A tryptophan on an exposed helix is the landmark of this site on the crossover junction endodeoxyribonuclease RusA from Alphaproteobacteria.

Target sequence: MKTIVMPFPPSSLSGHAKGHWRAKAAETRQWRDHAWMAALEAGARKARLGDGDIVLRVRFVPPNHRSDRTNFPNRMKPIFDGIADALKVNDRRFLPKYEFAESEKPGRVEITIGALA

Starting minibinder, 63 residues: MKPLKDMTPQELGNLVKILKKMGSPEADRLFNDSIREFRGQLAKVSNEESDRQFKEFKAIVES

On the target, that tryptophan, Trp36, forms a hydrophobic patch with Met37 and Leu40, bordered by charged residues. The binder's second helix runs along target Met37, Leu40 and Glu41, while its third covers Trp36. All interfaces here are computer models, and the effects on binding are predicted from them rather than measured. Each round makes replacements in the reference, the best binder so far, beginning with the starting design.

Round 1 tries F57V/E62H in the third helix. Binder Phe57 and Glu62 both rest against target Trp36, and the glutamate also forms a salt bridge with target Lys88. The result is a large predicted loss. The binder can no longer be placed reliably, so its new contacts are unknown; less cover for the tryptophan and the missing negative charge could both contribute.

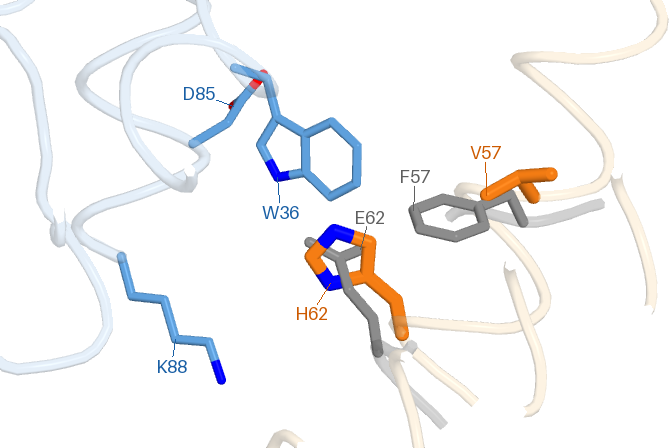
F57V and E62H near target Trp36, Asp85 and Lys88, with old side chains in gray, new ones in orange and target residues in blue. Throughout, dashed lines are the polar contacts of just the one model drawn; a bond that most other predictions lack is treated as absent in the text.

Round 2 makes D28E/K58R. Binder Asp28, in the second helix, pairs with target Arg45 and Lys46, while Lys58, in the third, lies on target Trp36 and pairs with Asp85. The variant comes out far behind in the prediction, with no dependable binding geometry. Both charges are preserved, which suggests a problem of side-chain length or shape.

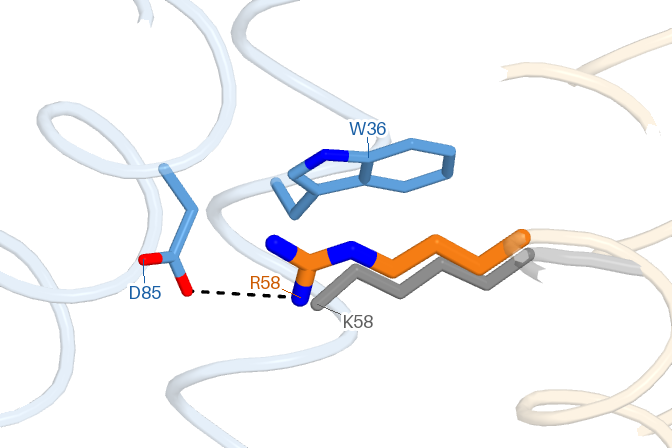
K58R beside target Trp36 and Asp85.

In round 3, D51N/E62Q turns two third-helix acids into amides. Binder Asp51 forms a salt bridge with target Arg29, close to the like-charged Asp33, and binder Glu62 meets target Trp36 and Lys88, close to Asp85. Predicted affinity decreases sharply, and the binder's placement becomes uncertain. Giving up the salt bridges may cost more than easing the repulsion saves.

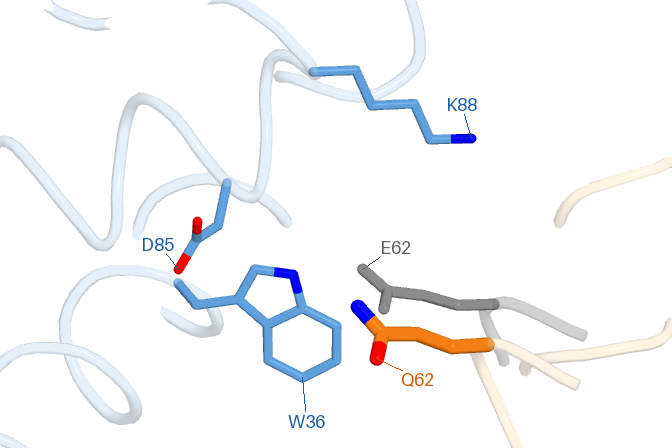
E62Q with target Trp36, Asp85 and Lys88.

Round 4 tests N32Q/K58R, still on the starting design. Binder Asn32, in the second helix, only grazes target Leu40, Glu41 and Arg45; binder Lys58 contacts target Trp36 and Asp85. The predicted effect is positive, and this variant becomes the reference. Gln32 lies against target Glu41 and hydrogen-bonds to its backbone, while Arg58 stays on target Trp36 and pairs with Asp33. Binder Lys20 also engages target Arg45, although binder Val61 and Glu62 leave the tryptophan. Glutamine's extra reach plausibly helps, but the two replacements cannot be credited separately.

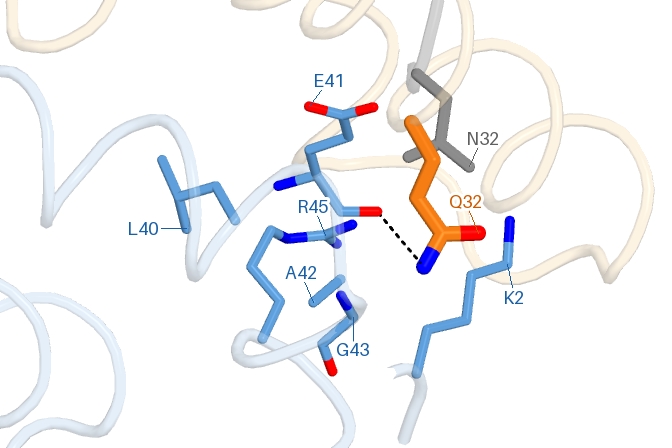
N32Q among target Lys2, Leu40, Glu41 and Arg45.

Round 5 revisits both positions with Q32D/R58K, replacing the glutamine bonded to the backbone of target Glu41 and the arginine on target Asp33 and Trp36. A large predicted loss follows, and no trustworthy arrangement emerges. Since the starting design accommodates Lys58, suspicion falls on binder Asp32, whose side chain cannot donate that hydrogen bond and would bring negative charge near target Glu41.

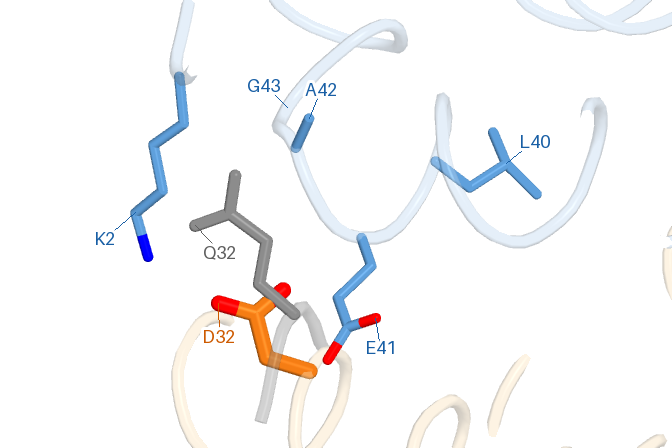
Q32D near target Lys2, Leu40 and Glu41.

Round 6 alters the second helix with F31Y/R36N. Binder Phe31 sits against target Leu40 and Arg45, and binder Arg36 forms a salt bridge with target Glu41, near the like-charged Lys2. The predicted effect is strongly negative. The complex is too uncertain to inspect, but a hydroxyl in a greasy spot or the loss of the charge pair could be responsible.

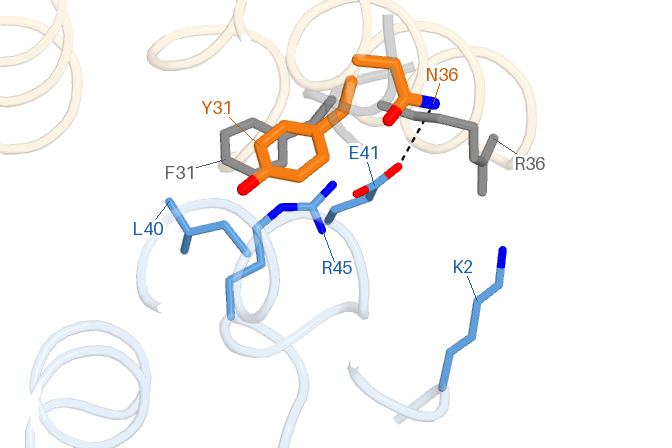
F31Y and R36N with target Lys2, Leu40, Glu41 and Arg45.

Round 7 brings Q32R/R39M. Binder Gln32 contacts target Glu41; binder Arg39 pairs with the same glutamate, lies across target Met37 and Ala38, and hydrogen-bonds to the backbone of target Val5. This design comes out behind in the prediction. Met39 preserves the packing without the polar links, and Arg32 approaches the positive charge of target Lys2. Either change could explain the decline.

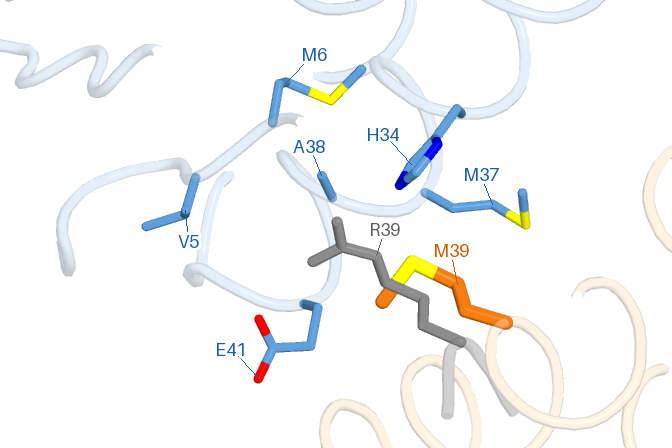
R39M facing target Val5, Met37, Ala38 and Glu41.

Round 8 introduces G23D/S34A. Binder Gly23, in the loop before the second helix, scarcely reaches target Lys46, and Ser34, within that helix, has no lasting contact with the target. Predicted affinity increases, and both replacements enter the reference. Asp23 forms a salt bridge with target Lys46, while Ala34 remains off the interface. The charge pair is the visible explanation, though alanine's preference for helices may also help.

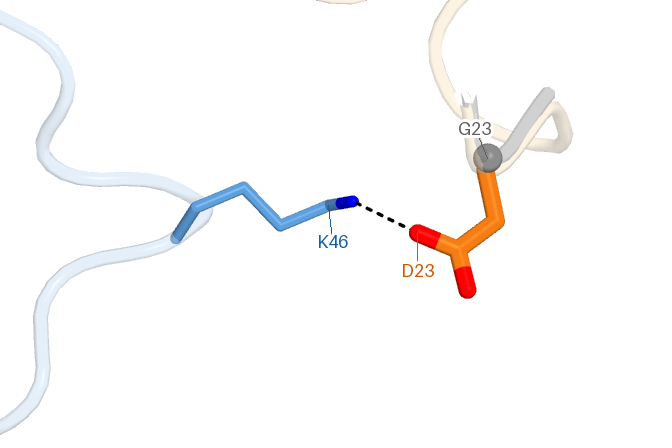
G23D beside target Lys46.

Round 9 makes the single replacement S50F, where the binder's third-helix serine only brushes target Gln30 and His34. It yields a predicted gain and is carried forward. Phe50 settles against target Gln30 and Asp33. Binder Asp51 picks up target Arg29 and Gln30, and binder Phe57 regains target Trp36, although binder Arg58 loses its bridge to target Asp33. The ring probably fills a gap and helps seat the whole helix.

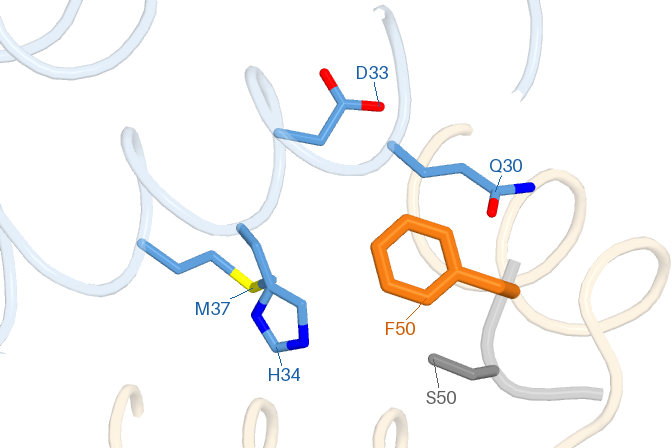
S50F with target Gln30, Asp33, His34 and Met37.

Round 10 tries F38Y/R58V. Binder Phe38, in the second helix, touches target Met37, and binder Arg58 now lies on target Trp36 while pairing with Asp85. The predicted effect is negative. Tyr38 still meets the methionine, but Val58 makes no sustained contact and neighboring Phe57 slips off the tryptophan. Valine's short reach is the likelier cause, though it is not tested alone.

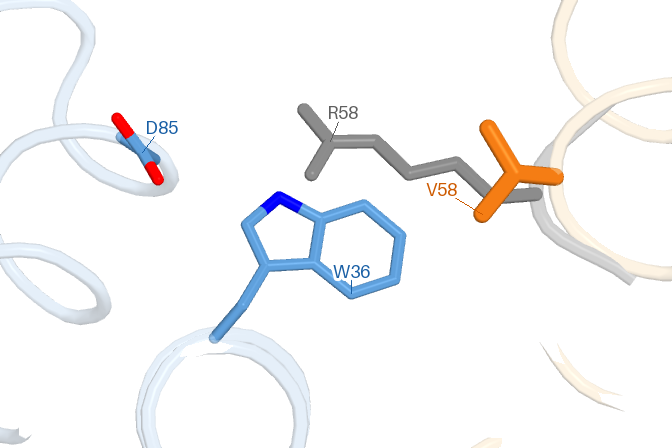
R58V near target Trp36 and Asp85.

In round 11, D23Y/R36Y replaces the aspartate paired with target Lys46 and the arginine resting on target Glu41. Predicted affinity decreases greatly. Binder Tyr23 touches the lysine without a salt bridge, Tyr36 hardly reaches the glutamate, and other packing against target Leu40, Arg45 and Lys46 thins. Aromatic bulk seems a poor substitute for complementary charge along this edge.

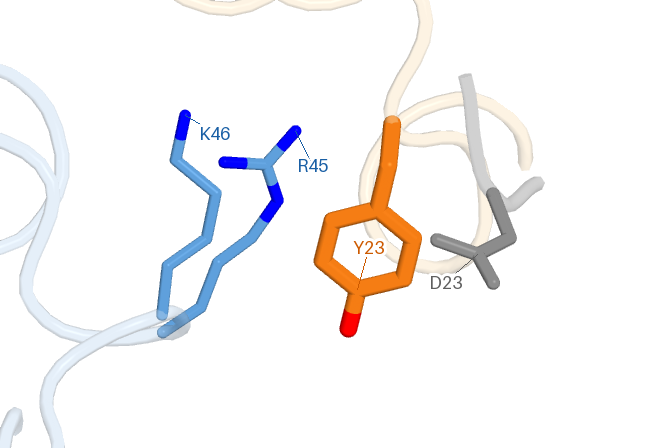
D23Y beside target Arg45 and Lys46.

Round 12 tests I35W, at a second-helix isoleucine nestled among target Met37, Leu40 and Glu41. The variant falls far behind in the prediction and finds no convincing position on the target. Tryptophan is probably too large for a space that isoleucine already fills.

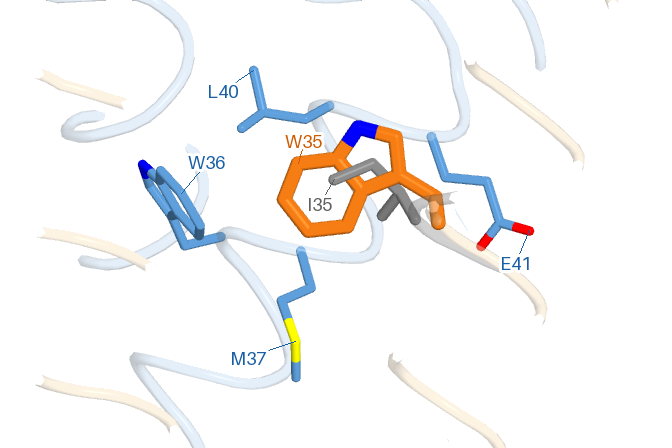
I35W among target Trp36, Met37, Leu40 and Glu41.

Round 13 combines T8S/F50Y. Binder Thr8 is a loop residue with no regular target partner, and binder Phe50 lies against target Gln30 and Asp33. The outcome is a large predicted loss. Ser8 stays out of contact, whereas Tyr50 trades target Asp33 for His34, and binder Asn47 lets go of target Gln30. These shifts point toward the tyrosine.

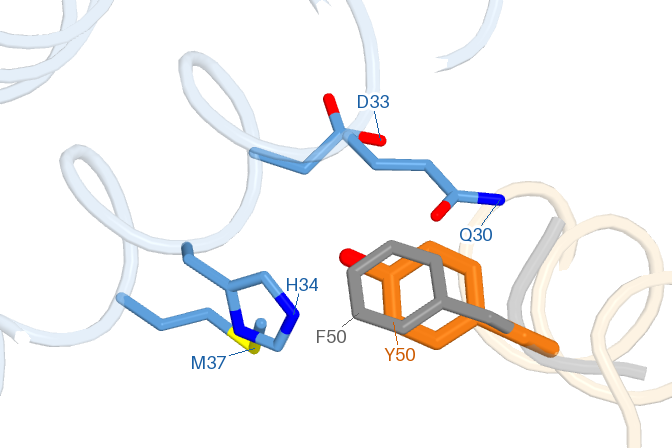
F50Y with target Gln30, Asp33, His34 and Met37.

Round 14 applies F50Y alone, adding just a hydroxyl to the ring that covers target Gln30 and Asp33. The predicted effect is again strongly negative, so this replacement suffices without T8S. Tyr50 moves toward target His34 and hydrogen-bonds to the backbone of Gln30, but binder Asn47 and Arg39 lose their hydrogen bonds to target Gln30 and Val5. Accommodating a new polar group may disturb more than it adds.

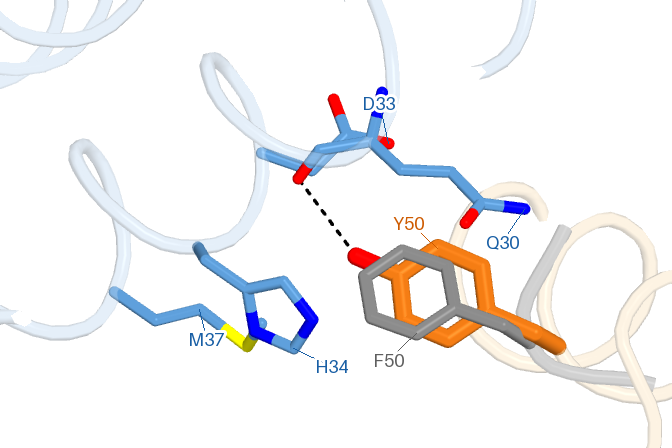
F50Y beside target Gln30, Asp33, His34 and Met37.

Round 15 makes N47R/F57Y in the third helix. Binder Asn47 meets target Gln30 through packing and a hydrogen bond from its own backbone, and binder Phe57 leans on target Trp36. The pair comes out far behind in the prediction. Arg47 retains the asparagine's contacts, but Tyr57 only skims the tryptophan, and binder Asp51 no longer packs against target Gloss30's side of the site at Gln30. Looser aromatic packing may be part of the cause.

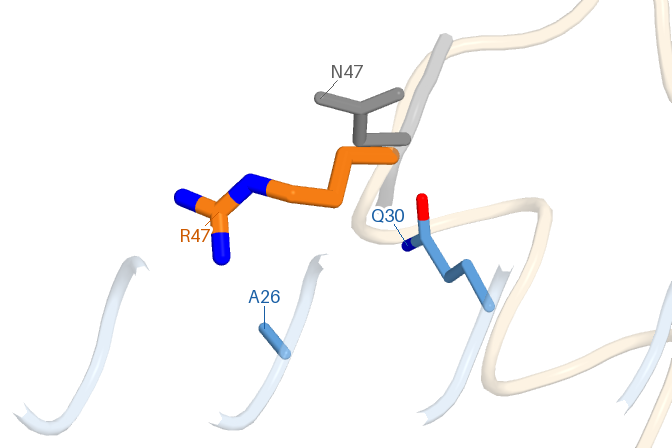
N47R near target Ala26 and Gln30.

Round 16 isolates F57Y, at the phenylalanine against target Trp36. Predicted affinity decreases, though less than with the pair. Tyr57 again makes only glancing contact, suggesting that the hydroxyl disfavors close packing here. The comparison implies that N47R adds to the previous loss, for reasons its own contacts do not reveal.

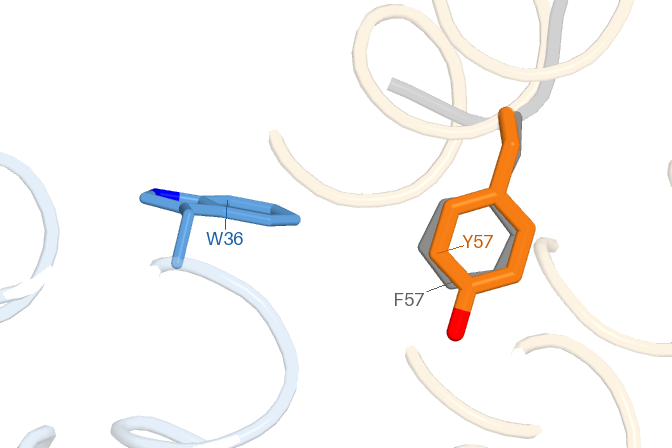
F57Y beside target Trp36.

The best design overall is the reference from round 9. It carries G23D/N32Q/S34A/S50F/K58R, has a confidently modelled interface and comes out far ahead of the start in the prediction.

Final sequence: MKPLKDMTPQELGNLVKILKKMDSPEADRLFQDAIREFRGQLAKVSNEEFDRQFKEFRAIVES

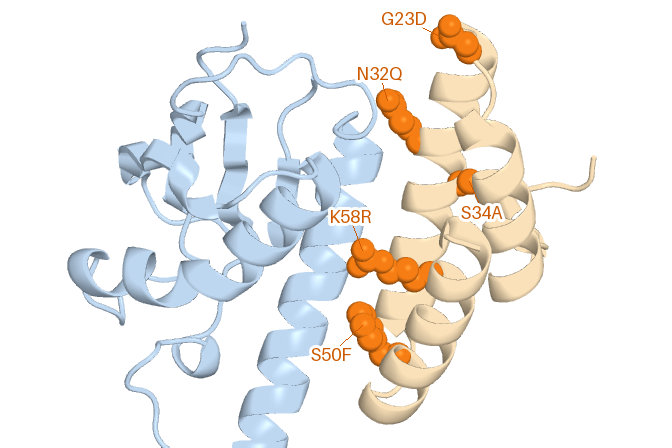
The final complex, with the target in pale blue, the binder in pale orange and side chains that differ from the start as orange spheres.

The predictions favor a closely fitted hydrophobic center. Binder Ile35, Phe38, Leu42 and Phe54 gather around target Met37, while binder Phe54, Phe57 and Arg58 cover target Trp36. Binder Phe50 extends the packing to target Gln30 and Asp33, and is the only gain traced to a single replacement. Binder Leu42 and Phe54 are never varied, so their roles rest on contacts alone.

Around that center, the predictions favor complementary charge and sufficient reach: aspartates at binder positions 23 and 28 for the target's Arg45 and Lys46 loop, glutamine at 32 and arginines at 36 and 39 around target Glu41, and a long, positive side chain at 58 near target Asp85. These preferences come from paired replacements and are less certain. The clearest things to avoid in the binder are tryptophan at 35 and tyrosine at 50 or 57; an acid at 32, a short side chain at 57 or 58, and the removal of salt bridges also appear unfavorable.